Minibinder mutations against a bacterial peptidase A2 domain-containing protein

Target sequence: MTMNFRYRKFPVDQNNCPFPDKKSSLRPVIQIDFDSPNGGLSYLVLIDSGADYCLFHATIGEQLGLEIKKGTPLTFYGTSGEPQKAYFHNITFKIGGHEHVANVGFSYEMEKLAYGILGQDGFFDQWVVKFEYHKENVELKKI

Starting binder sequence: SYKFESEEDKQLEVGRLYEENGFLPFISRTKDGDAYIVVIDKDGNVYAAQIDPKITDDISALVAGADVLEEQGVFKLN

All structures and binding effects described here come from computation rather than measurement.

1. Q: Binder R29, in the first strand, rests against target G40 and shares a backbone hydrogen bond with it. What does R29->T do? A: Computed binding stays about the same, so the starting design is kept. Threonine preserves the backbone pairing and adds a hydrogen bond to the backbone of target G40. Main-chain pairing probably has little need for a long side chain.

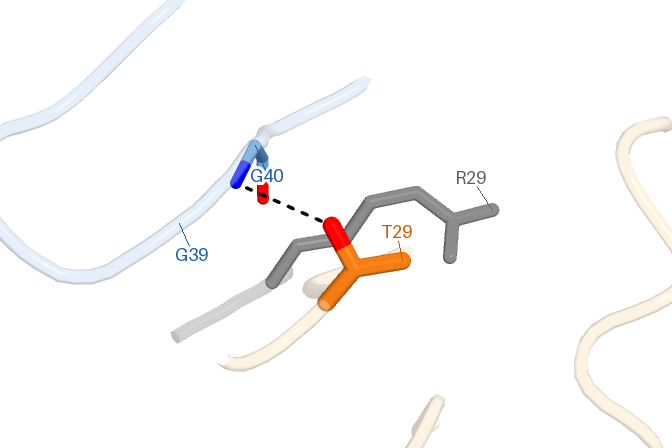
R29->T beside target G39 and G40, with the old side chain gray, the new one orange and target residues blue. In every panel, a dashed line is a polar contact in that particular model; some don't hold up in repeat predictions, and the text doesn't count them.

2. Q: Binder F23, in a loop, only grazes target A114. How does F23->L fare? A: It outperforms the starting design in silico and is carried forward. Leucine lightly brushes target L113 and A114. Nearby, binder P25 settles against target A114, and binder L24 trades target I60 for T59. The smaller hydrophobic side chain may let its neighbors sit better.

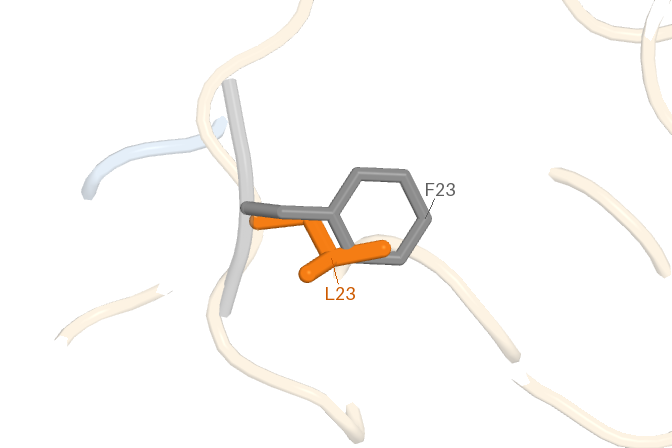
F23->L, with no target residue near enough to be drawn.

3. Q: Binder G15, in the first helix, scarcely reaches target P11, while binder T30, in the first strand, skims target N38 and G39. What follows from G15->M with T30->H? A: Computed binding goes up, and both mutations are kept. Methionine lies against target F10 and P11, histidine only brushes target N38, and binder Q11 gains a hydrogen bond to the backbone of target K9. Covering two nonpolar rings with methionine is a plausible benefit, though this candidate alone cannot separate the mutations.

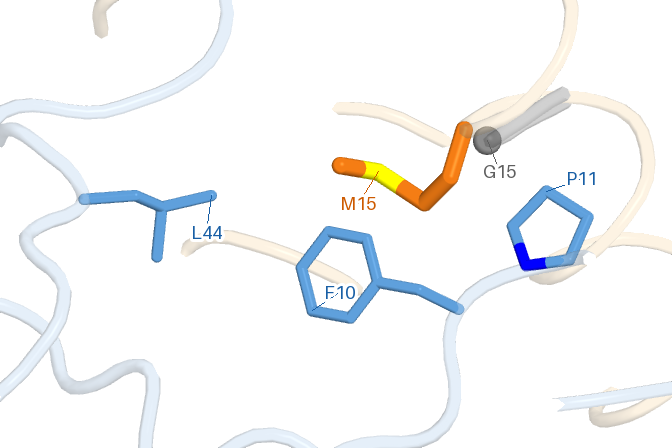
G15->M with target F10, P11 and L44.

4. Q: Binder D58, in the second helix, touches target Q31 and L44 and hydrogen-bonds to Q31 and the backbone of target Y43. What is the effect of D58->V? A: The predicted effect is positive, making this the best design so far. Valine retains a backbone hydrogen bond to target Q31 and nestles against Q31, S42 and L44. A compact nonpolar group probably suits this leucine-lined spot better than a charge, which is costly to remove from water. Binder R29 also gains a hydrogen bond to target S42.

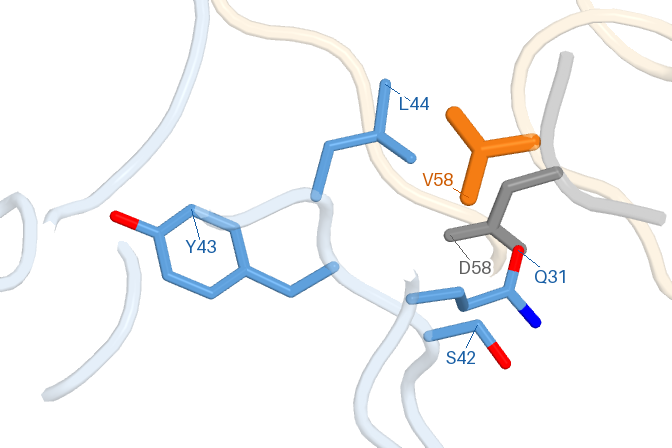
D58->V among target Q31, S42, Y43 and L44.

5. Q: Binder H30 makes only glancing contact with target N38 and G39. What happens when H30->T restores the original residue? A: The ranking hardly moves, and H30 stays. Threonine skims the same two residues. This suggests that M15 supplies the gain in candidate 3.

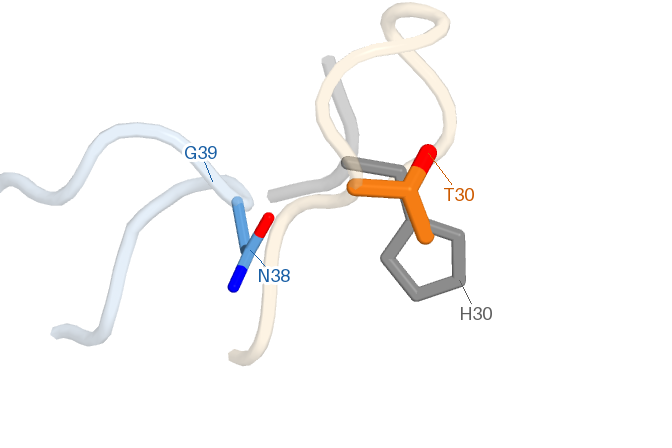
H30->T beside target N38 and G39.

6. Q: Binder R29 now hydrogen-bonds to target S42, besides touching and pairing with target G40. How does R29->K compare? A: It performs about equally in silico and is not adopted. Lysine keeps the positive charge but, of those contacts, only the backbone bond to G40. The arginine's other contacts appear to contribute little.

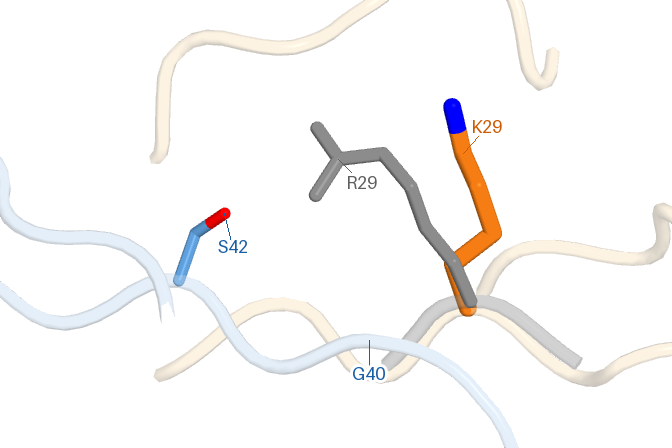
R29->K with target G40 and S42.

7. Q: Binder R16, in the first helix, leans on target P11, and the backbone of binder loop residue T56 hydrogen-bonds to target Q31. What do R16->M and T56->N do together? A: The predicted effect is neutral, and neither is kept. Both contacts survive, probably because methionine can stand in for arginine's hydrocarbon stem and asparagine offers the same backbone as threonine.

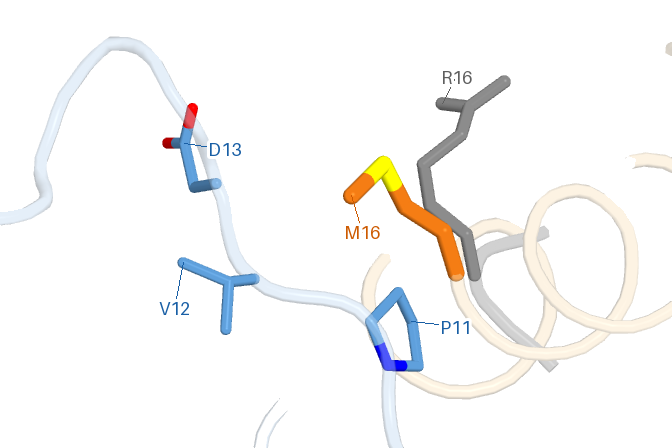
R16->M near target P11, V12 and D13.

8. Q: Binder H30 sits at the fringe of target N38 and G39. What comes of H30->N? A: Computed binding is essentially unchanged, so histidine remains. Asparagine makes the same faint contacts, while binder R29 loses its hydrogen bond to target S42. Threonine, histidine and asparagine seem interchangeable here, presumably because none engages the target closely.

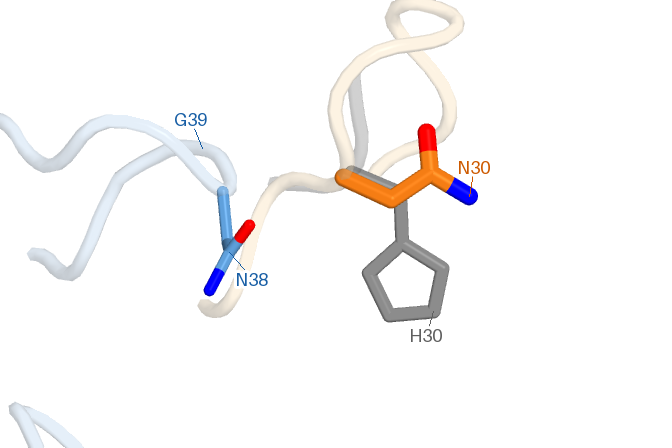
H30->N next to target N38 and G39.

9. Q: Binder E8, in the first helix, touches target K9 and forms a salt bridge with it. Binder loop residue K31 rests on target N38 and pairs with its backbone. How does E8->I with K31->Y fare? A: It ranks level with the best design so far and is set aside. Isoleucine makes no lasting target contact, whereas tyrosine keeps the backbone bond and covers target N38 and G39. Either the salt bridge matters little or the added packing offsets its loss.

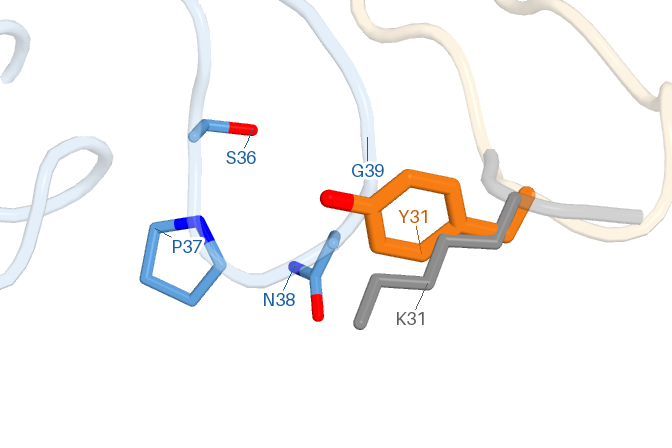
K31->Y alongside target S36, P37, N38 and G39.

10. Q: Binder L12, in the first helix, fits against target K9, F10, P11 and S24. What does L12->Q change? A: By the model, the candidate is about as likely to bind, and leucine stays. Glutamine only brushes those residues, while binder E19 gains contact with target F10. The contacts do not clearly explain why the looser fit costs so little.

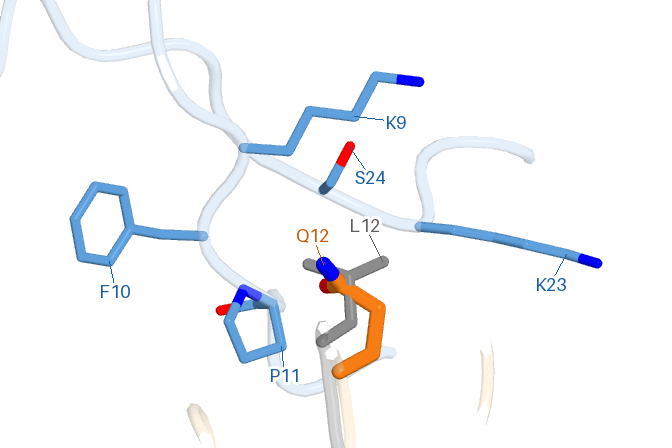
L12->Q among target K9, F10, P11, K23 and S24.

11. Q: Binder K31 contacts target N38, and binder I59, in the second helix, lies against target R8 and L44. What results from K31->Y with I59->Q? A: Computed binding holds steady, and neither mutation is carried forward. Tyrosine again keeps the backbone pairing and covers target N38 and G39. Glutamine loses target L44 but touches and hydrogen-bonds to R8, so a polar contact may be compensating for a nonpolar one.

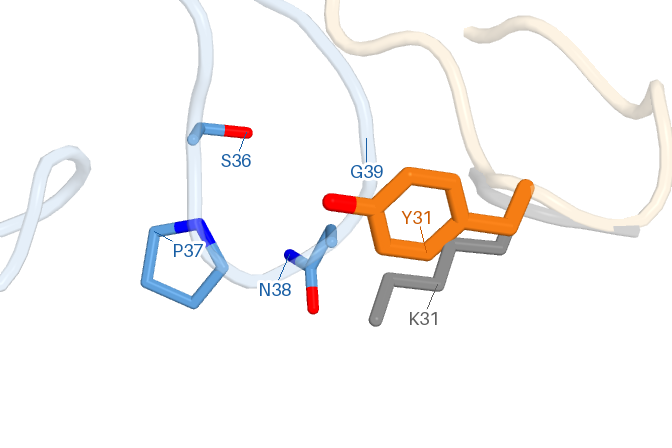
K31->Y with target residues S36 through G39.

12. Q: In the binder's first helix, D9 forms a salt bridge with target K23, and L12 touches target K9, F10, P11 and S24. What happens with D9->R and L12->Y? A: The pair makes no clear difference in silico and is dropped. Arginine finds no stable partner, as might be expected near a lysine. Tyrosine rests on target P11 and hydrogen-bonds to the backbone of target K23, perhaps making up for the lost contacts.

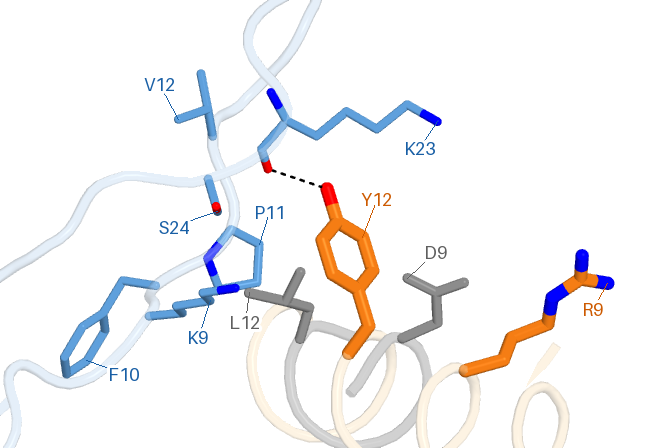
L12->Y and D9->R near target K9, F10, P11, V12, K23 and S24.

13. Q: Binder loop residue G22 just reaches target E111. What is the effect of G22->Y? A: The candidate ranks about the same, so glycine is retained. Tyrosine lies against target K112, but contact with a flexible lysine may be worth too little to matter.

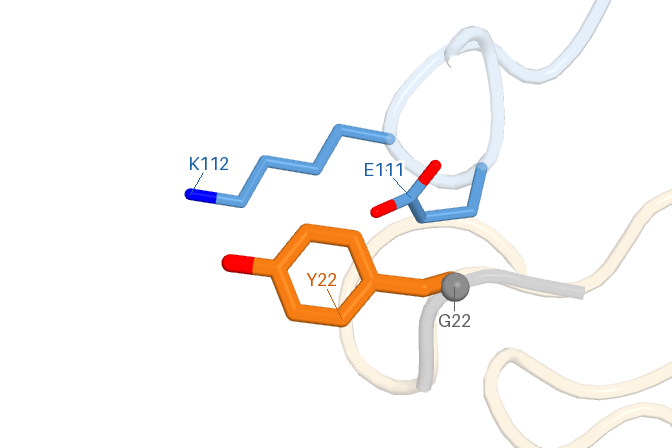
G22->Y beside target E111 and K112.

14. Q: Binder Y18, in the first helix, has no persistent target contact in the best design so far. How does Y18->V compare? A: This candidate is more likely to bind, by the model, and valine is carried forward. It sits against target A114. Binder E19 gains a salt bridge to target K112, and binder L24 exchanges target I60 for T59 and L113. Removing the bulky ring may let the binder fit more snugly against this target loop.

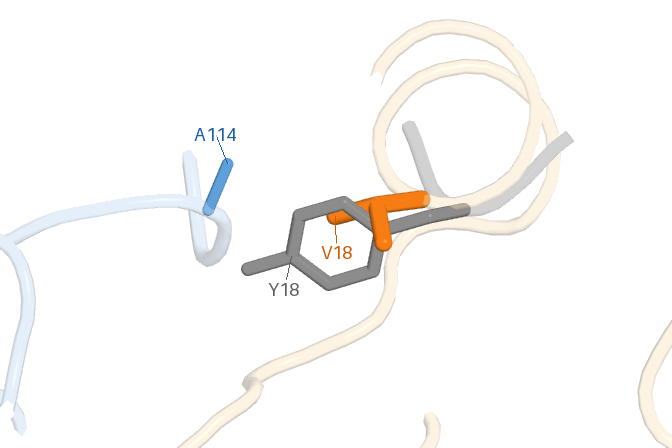
Y18->V with target A114.

15. Q: Binder E8 now forms salt bridges with target R6 and K9, and binder V58 fits against target Q31, S42 and L44. What do E8->Y and V58->Y do together? A: Computed binding goes down sharply, and both are rejected. Binder Y8 touches and hydrogen-bonds to target K9, without the salt bridges. Binder Y58 keeps its backbone bond to target Q31 but now lies on Y43 and L44. Binder V18 and P25 lose target A114, and binder E19 loses its bridge to target K112. An oversized ring at position 58 may displace the binder, although the lost charge at position 8 could share the blame.

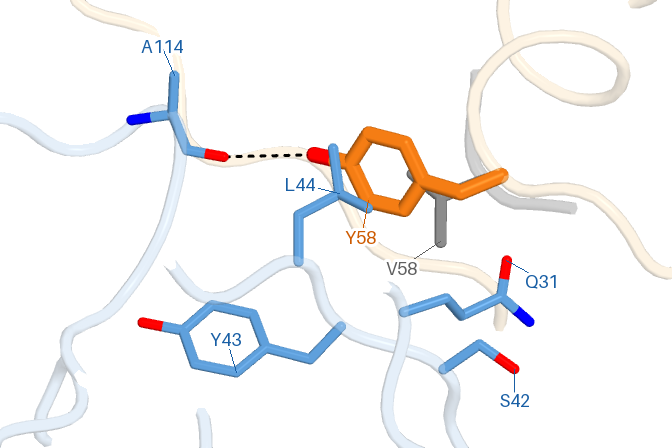
V58->Y with target Q31, S42, Y43, L44 and A114.

16. Q: Binder L12 contacts target K9, F10, P11 and S24, while binder loop residue D57 forms a salt bridge with target R8. What follows from L12->M with D57->T? A: The predicted effect is negligible, and neither is adopted. Methionine keeps leucine's partners except target F10. Threonine gives up the salt bridge and merely grazes target Q31. That bridge appears dispensable, at least in this combination.

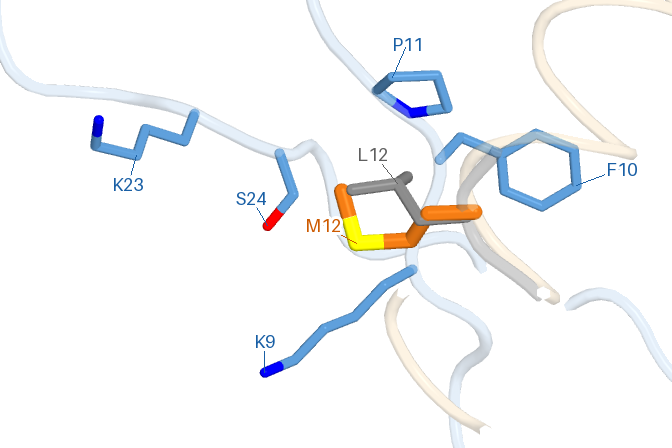
L12->M amid target K9, F10, P11, K23 and S24.

17. Q: Binder F26, in the first strand, sits against target L41, I60 and Q63, and binder K31 pairs with the backbone of target N38. How do F26->Y and K31->R fare? A: They roughly match the best design so far in silico and are not kept. Tyrosine holds the same partners, suggesting that the shared aromatic ring does the work. Arginine keeps the pairing, leans on target N38 and hydrogen-bonds to the backbone of target P37, while binder E19 loses its bridge to target K112.

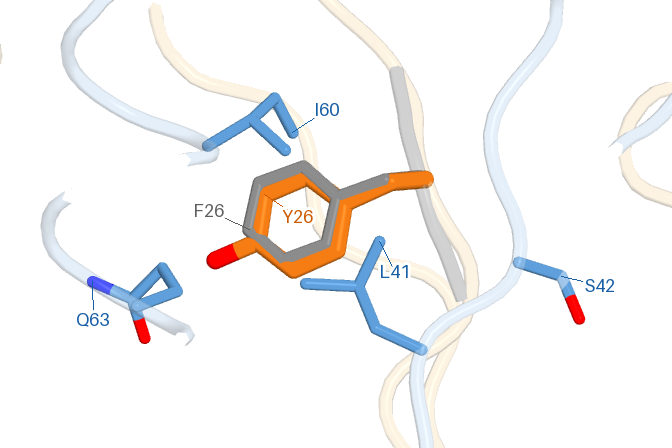
F26->Y among target L41, S42, I60 and Q63.

18. Q: Binder R29 touches target G40 and pairs with its backbone. What does R29->K do now that binder V18 is in place? A: Once again computed binding scarcely changes, and arginine stays. Lysine reproduces both contacts, consistent with a position that works mainly through its backbone.

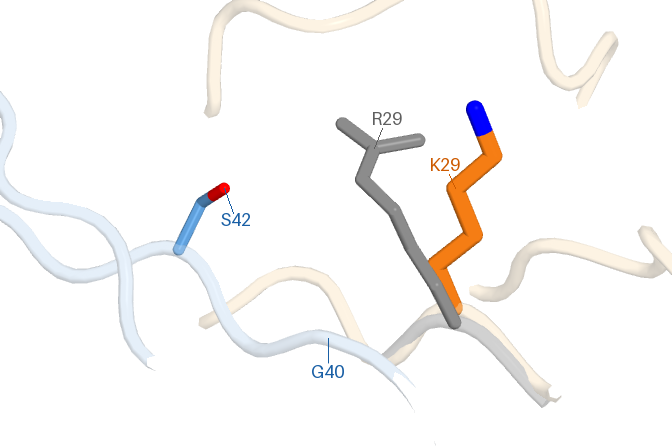
R29->K beside target G40 and S42.

The best design overall is candidate 14, which carries F23->L, G15->M, T30->H, D58->V and Y18->V. It ranks far higher than the starting design, and its interface is predicted with confidence.

Final binder sequence: SYKFESEEDKQLEVMRLVEENGLLPFISRHKDGDAYIVVIDKDGNVYAAQIDPKITDVISALVAGADVLEEQGVFKLN

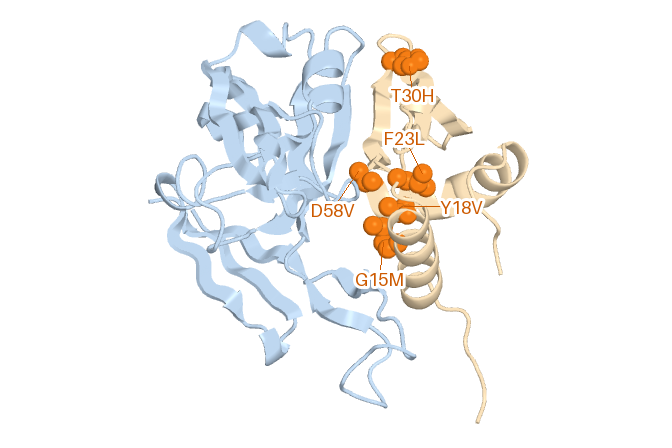
The whole final complex, with the target pale blue, the binder pale orange and side chains that differ from the start as orange spheres.

For this target, the predictions favor backbone pairing flanked by nonpolar side chains of suitable size. Binder I27, R29 and K31 pair with the backbones of target S42, G40 and N38, and the side chains tried at binder positions 29 to 31 make little difference. Next to that pairing, either phenylalanine or tyrosine at binder position 26 covers target L41, I60 and Q63, while binder L24 meets target H57, T59 and L113.

The predicted gains point to methionine at binder position 15, against target F10; valine at 18 and leucine at 23, in place of aromatic rings near target A114; and valine at 58, against target Q31, S42 and L44. Binder L12, R16 and I59 add packing but tolerate the replacements tried. Acidic binder residues complement the target's positive charges: E8 meets target R6 and K9, E19 meets target R27 and K112, and D57 meets target R8, though several candidates lose a salt bridge without a net penalty.

The predictions argue against leaving glycine at binder position 15, aspartate at 58 or the original aromatic rings at 18 and 23, and strongly against placing tyrosines at 8 and 58 together. Extra contacts from larger side chains at binder loop positions 22 and 31 bring no computed advantage in the candidates tried.